A cysteine flanked by two leucines, the only cysteine in the target sequence, marked the strand along which this minibinder lay. The target was a polyphenol oxidase C-terminal domain-containing protein from grasses (Poaceae).

Target sequence: MPWADARPPPTPNVNRNKGSSSLKSVRFPLSLHAAVTVEVRRPRVLRSPREKAVGEEVLVVEGIETDGTEMVKFDVYVNAMEYEKVEPSGRELAGSYLCLSHPRMDGTGKATRIETSMRVALNELLEDLGADIDESLIVTLVPRHGKVKIGGLKIVYMMQ

Starting binder: QETLYVGVSSVRQLRKFLKEVKKNGFSSKDIKFVENQIKDFEYAQKLRALYKKGKFLEEEEEQ

In silico complex, binder last:
Amino acid sequence: MPWADARPPPTPNVNRNKGSSSLKSVRFPLSLHAAVTVEVRRPRVLRSPREKAVGEEVLVVEGIETDGTEMVKFDVYVNAMEYEKVEPSGRELAGSYLCLSHPRMDGTGKATRIETSMRVALNELLEDLGADIDESLIVTLVPRHGKVKIGGLKIVYMMQ
Amino acid sequence: QETLYVGVSSVRQLRKFLKEVKKNGFSSKDIKFVENQIKDFEYAQKLRALYKKGKFLEEEEEQ
Repeated sequence: MPWADARPPPTPNVNRNKGSSSLKSVRFPLSLHAAVTVEVRRPRVLRSPREKAVGEEVLVVEGIETDGTEMVKFDVYVNAMEYEKVEPSGRELAGSYLCLSHPRMDGTGKATRIETSMRVALNELLEDLGADIDESLIVTLVPRHGKVKIGGLKIVYMMQ
Repeated sequence: QETLYVGVSSVRQLRKFLKEVKKNGFSSKDIKFVENQIKDFEYAQKLRALYKKGKFLEEEEEQ
């Protein structure tokens, strides 16, 4: 079965080790209607324990837009090649966005656009996944509830 | 409109968020929603620990 025509391949090494050219380009901003997989380049690999102690590698999900009329949830996975076959709590679950919201009770009816961001700490996760040597990460965003738009993804290094 | 949001990457952050949800008087449905997410993260952490133990044992057997 060609991996390009099916669910993400079950072997993580094919895409993790060969670079970005094997995945479709994803354009941001996007409306998250179905699971989206994006290859995201890391700023640096193979940091020493000392370097990890003074800074955190962070996945930033930016430009998260909701209209504030409903509960919103999406999950963030790192290197999850079979996320559709695994329970939502699979070992690659890296983070979650939760927005609890309900309409104004005074009956104005006007939705309020909310724009936020989230940060996913990666140091421990990448060690747990054995991904410290990877030059890029495969990030999957999975909508669970509500409507949401995503402005972008990036991996940065944040010093203490 | 009342809105609470969080982006989390740990059970500790989710438990802090749960306290905020309860403090702000959100419904039992909202509370259950957050509690279920805590369970998902706890299970994911358990799976990562088991995977690391299983991978270590496989490497010993291959020697």

All structures and changes in binding described here came from computation, and none was measured. The binder's first strand paired with the target's S96, L98 and L100, on either side of C99. Its first helix covered those leucines, and its second ran from the target's M71 past the S89–L93 loop to D128. Each mutant was compared with the parent sequence, the best design up to that point.

## Mutant 1: S9D+A44E

The binder's S9, in a loop, rested on the target's V120, and A44, in the second helix, lay against S89 and L93. Making both acidic was predicted to be damaging, and the parent sequence stayed. D9 only grazed A94, G95 and A121, E44 moved to P88, and the binder's F41 lost L93. A carboxylate may fit poorly where alanine met a leucine, though neither mutation was tested alone.

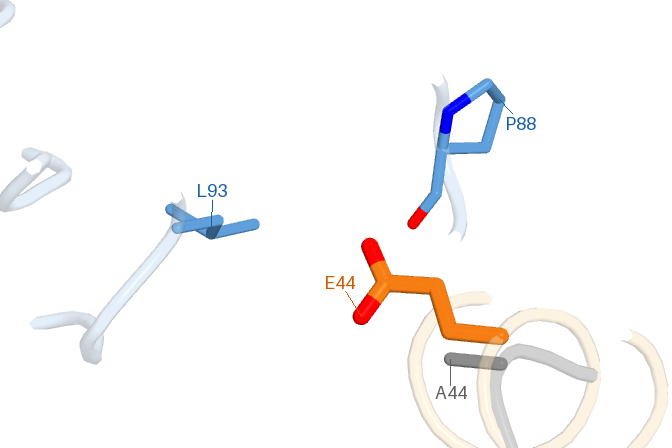
A44E near the target's P88 and L93, with the old side chain gray, the new one orange and target residues blue. Each close-up shows one of several predicted models, with close polar atoms joined by dashes; only those that persist from model to model count as bonds in the text.

## Mutant 2: V6A+D30H

V6, in the binder's strand, met the target's L98 through both backbone and side chain, while D30, in the second helix, hardly reached M71 and L100. The modelled interface improved, and both mutations were carried forward. A6 gave up the packing but kept the backbone hydrogen bond. H30 settled on M71 and L100, and neighbouring K29 also reached M71. A ring plausibly suits this greasy patch better than a carboxylate, but the credit belongs to the pair.

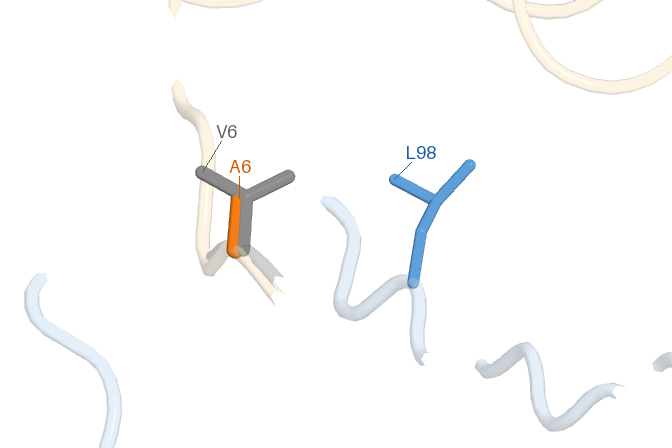
V6A beside the target's L98.

## Mutant 3: Y5I

The binder's Y5 lay across the target's Y97, C99 and T116. Isoleucine was superior by the score and joined the parent sequence. It touched the same residues, and a few contacts elsewhere even lapsed, so the contacts do not explain the gain. The preference of β-branched side chains for strands might.

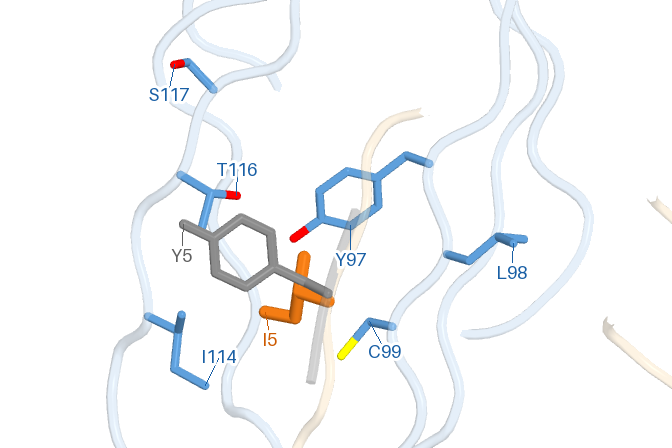
Y5I with the target's Y97, C99, I114 and T116.

## Mutant 4: T3V+H30F

T3, in the binder's strand, brushed the target's G68, C99–S101 and I114, and H30 sat on M71 and L100. The pair was predicted to be severely damaging and was dropped. The binder could no longer be placed with confidence, so there were no new contacts to interpret. Both mutations removed hydrogen-bonding groups, and either could have been responsible.

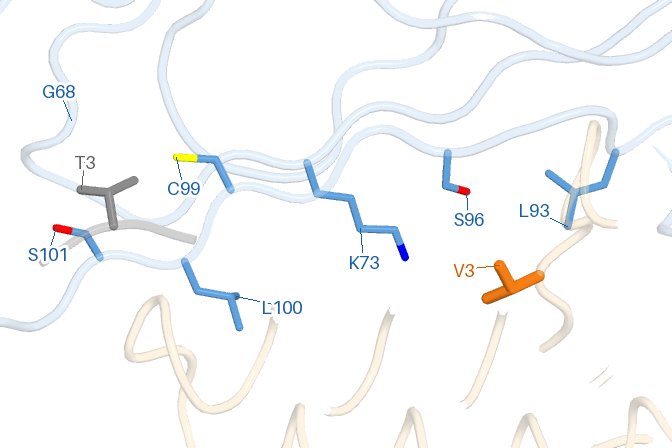
T3V, laid onto the earlier pose, near the target's G68, C99, L100 and S101.

## Mutant 5: T3Y+V8H+F17L

Besides the lightly engaged T3, this mutant changed V8, which paired with and packed against the target's S96, and F17, which covered L98 and L100 from the first helix. The modelled interface deteriorated sharply, and nothing was kept. Y3 reached I114, but H8 retained only the backbone bond, L17 scarcely met L98, and the binder's V21 lost L100. Thinner cover over the leucines is a likely cause, as is the loss of strand-favoring residues.

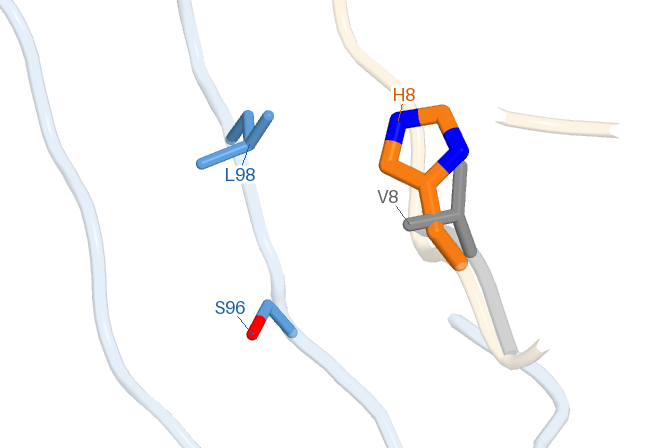
V8H beside the target's S96 and L98.

## Mutant 6: F33L+Q37T+L47K

All three positions lay on the binder's second helix. F33 touched the target's M71, K73, L100 and H145, Q37 hydrogen-bonded to K73 and S96, and L47 rested on G90 and R91. The combination was predicted to be advantageous and became the parent sequence.

L33 exchanged L100 for L98, and T37 lost the hydrogen bonds but packed on K73. K47 formed a salt bridge with E87 and hydrogen bonds to S89, including its backbone, while still lying against R91. Lysine seems a better match than leucine for this polar loop, although its contribution was not isolated.

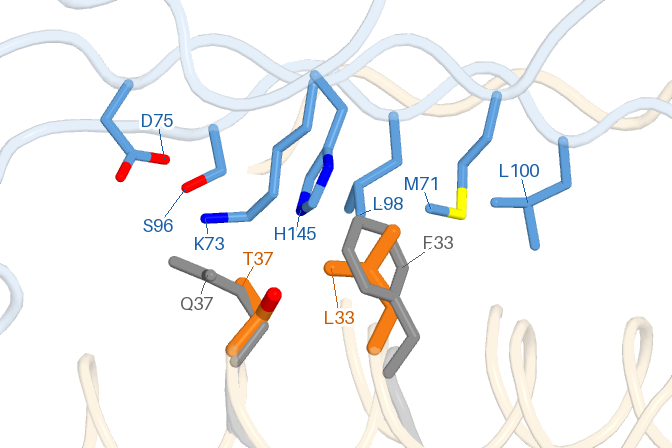
F33L and Q37T among the target's M71, K73, S96, L98, L100 and H145.

## Mutant 7: E2L+S9G

The binder's E2 made a backbone hydrogen bond with the target's H102, and S9 still touched V120. The mutations were predicted to be tolerated, without gain, and were not adopted. L2 kept the bond, while G9 left V120 and skimmed A94 and G95. The V120 contact therefore looked dispensable.

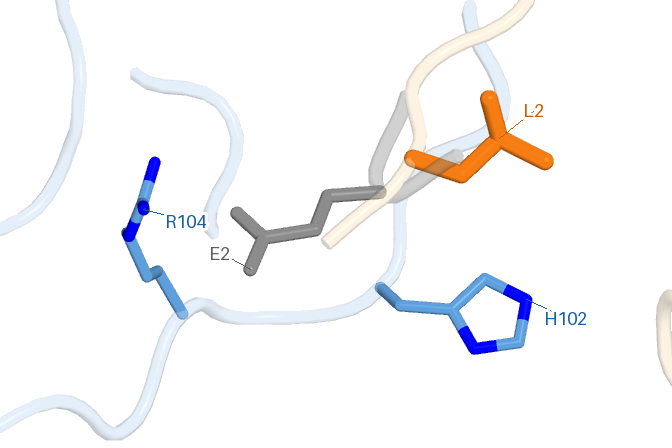
E2L near the target's H102 and R104.

## Mutant 8: Q1H+Y43E

The backbone of the binder's Q1 hydrogen-bonded to the target's H102, and Y43, in the second helix, leaned on S89. The mutant was level by the score, leaving the parent sequence in place. H1 packed on P103 instead, and E43 still met S89, which apparently did not need an aromatic partner.

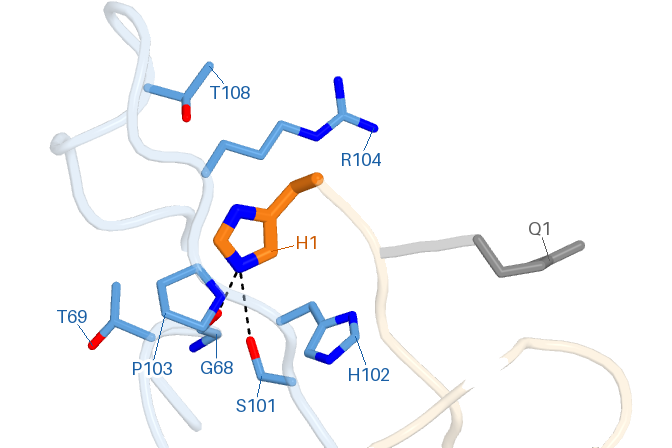
Q1H near the target's S101, H102, P103 and R104.

## Mutant 9: Q1H+E2L+Y51E

The binder's Q1 and E2, both bonded to the target's H102, changed together with Y51, which lay on R91 and L129 from the second helix. The modelled interface neither improved nor deteriorated, so none was retained. H1 spread over T69 and S101–P103, L2 kept its backbone bond, and E51 lost L129 but formed a salt bridge with R91. Gains and losses may have cancelled.

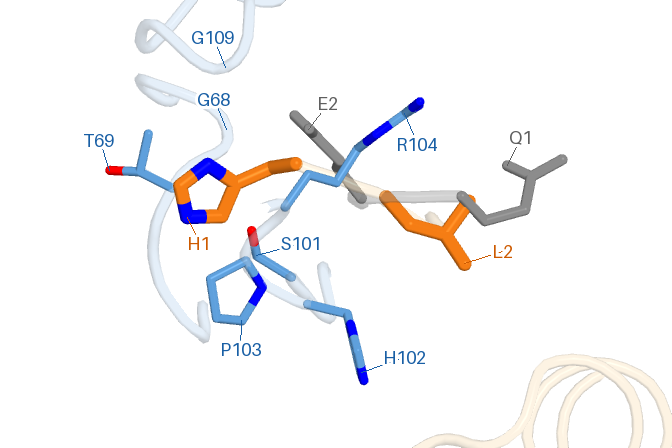
Q1H and E2L near the target's T69, S101, H102 and P103.

## Mutant 10: Q45R

Q45, in the binder's second helix, had no persistent contact with the target. Arginine was predicted to be neutral and was not kept. It found no lasting partner either, so the added charge presumably stayed in solvent.

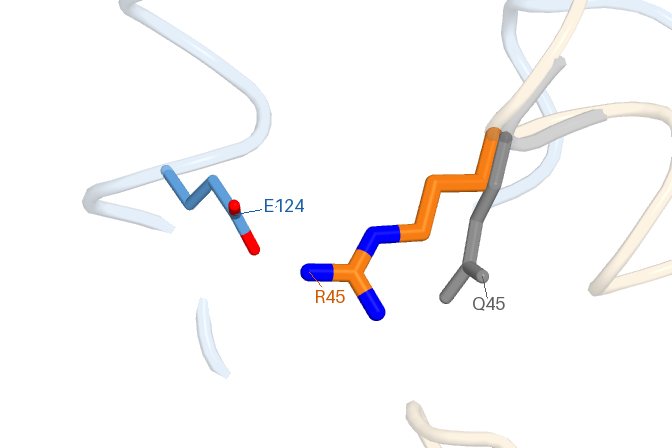
Q45R with the target's E124.

## Mutant 11: E2L

Here the binder's E2, backbone-bonded to the target's H102, was changed alone. The mutant tied with the parent sequence by the score and was set aside. L2 made the same bond, as expected of an interaction that does not use the side chain.

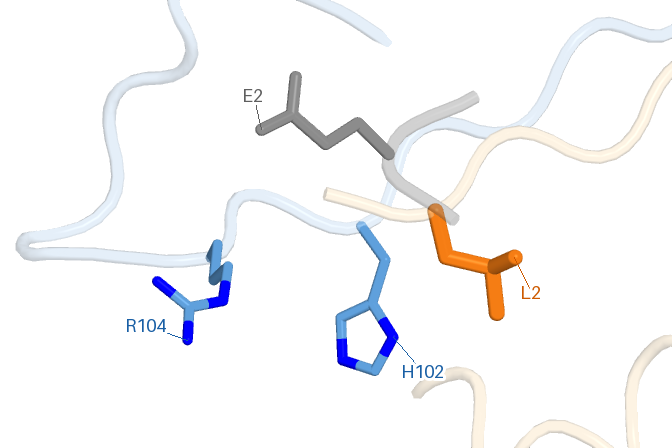
E2L beside the target's H102 and R104.

## Mutant 12: Q1H

The binder's Q1, whose backbone reached the target's H102, was also replaced singly. Histidine was predicted to be tolerated but no better, and glutamine stayed. H1 packed on T69, H102 and P103, and the binder's E2 gained contacts with H102. A chain end may be too mobile to profit from such additions.

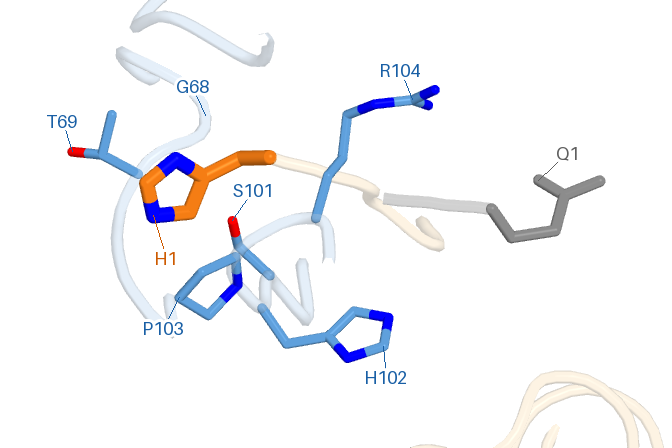
Q1H among the target's T69, H102 and P103.

## Mutant 13: Y51E

The binder's Y51, resting on the target's R91 and L129, became glutamate in isolation. The modelled interface held steady, as did the parent sequence. E51 again traded L129 for a salt bridge with R91, and the binder's R48 lost its hydrogen bond to the L93 backbone. The ion pair probably just repaid what was lost.

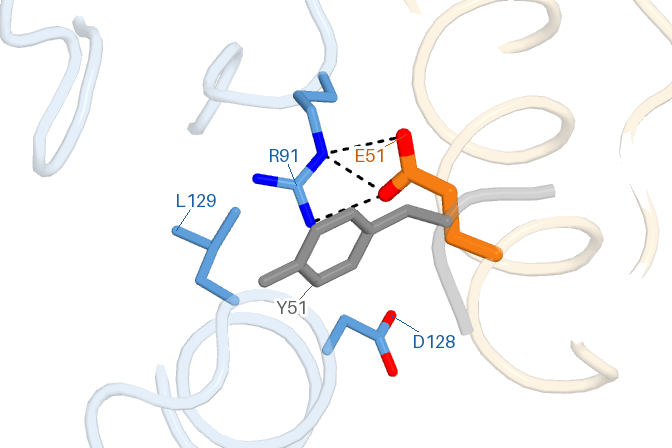
Y51E with the target's R91, D128 and L129.

## Mutant 14: I5V

The binder's I5 sat on the target's Y97, C99 and T116. Valine was neither superior nor inferior by the score, so isoleucine remained. V5 reached the same residues. That both β-branched residues fared alike, and isoleucine had beaten tyrosine, suggests that shape or strand preference mattered more than bulk.

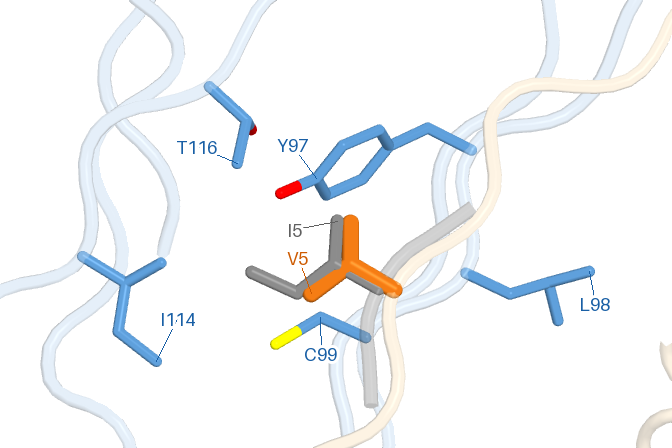
I5V against the target's Y97, C99 and T116.

## Mutant 15: K29H

K29, in the binder's second helix, was by now only glancing off the target's M71. Histidine was predicted to make little difference and was not taken up. H29 did pack on M71, but the binder's H30 and L33 already covered that methionine, perhaps leaving little to gain.

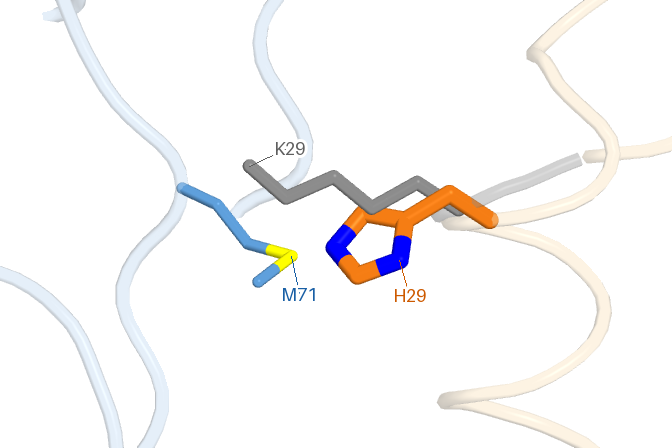
K29H beside the target's M71.

## Mutant 16: Y43R

The binder's Y43 lay against the target's S89. With arginine the modelled interface was essentially unchanged, and tyrosine was retained. R43 touched S89 just as tyrosine and glutamate had, suggesting an exposed position indifferent to charge.

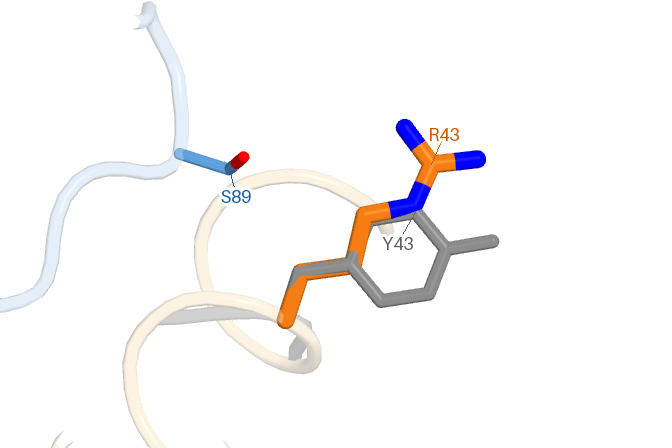
Y43R beside the target's S89.

## The resulting design

The best design was mutant 6, carrying Y5I+V6A+D30H+F33L+Q37T+L47K. It was far superior to the starting binder by the score, and its interface was predicted with confidence.

Final binder: QETLIAGVSSVRQLRKFLKEVKKNGFSSKHIKLVENTIKDFEYAQKKRALYKKGKFLEEEEEQ

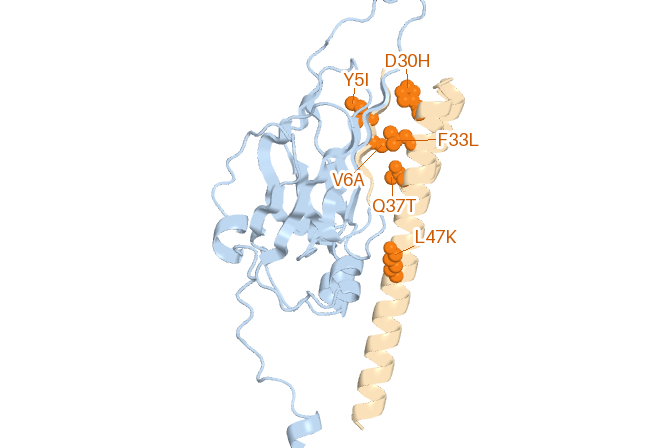
The final complex, with the target pale blue, the binder pale orange and side chains that differ from the start as orange spheres.

## What the predictions favor

The predictions favored a binder strand paired through L4, A6 and V8 with the target's L100, L98 and S96, with isoleucine or valine at binder position 5 over Y97, C99 and T116. The target's L98, L100 and M71 suited largely hydrophobic cover from the binder's F17, V21, F26 and L33. They were joined by H30, which in the final model also hydrogen-bonded to the target's S101 backbone.

Further along, the favored design placed T37 against the target's K73, and F41 and a small A44 against L93. It then turned basic, with K47 meeting the target's E87 and S89, and R48 and K52 meeting D128. Of these supporting residues, V21, F26, F41, R48 and K52 were never varied, so their roles rest on modelled contacts alone.

Binder positions 1, 2, 29, 43, 45 and 51 accepted the substitutions tried, without predicted benefit even where contacts were added. The combinations to avoid were S9D+A44E and, above all, T3V+H30F and T3Y+V8H+F17L. Both severe predicted losses replaced T3, which makes that threonine prudent to keep, although it was never changed alone.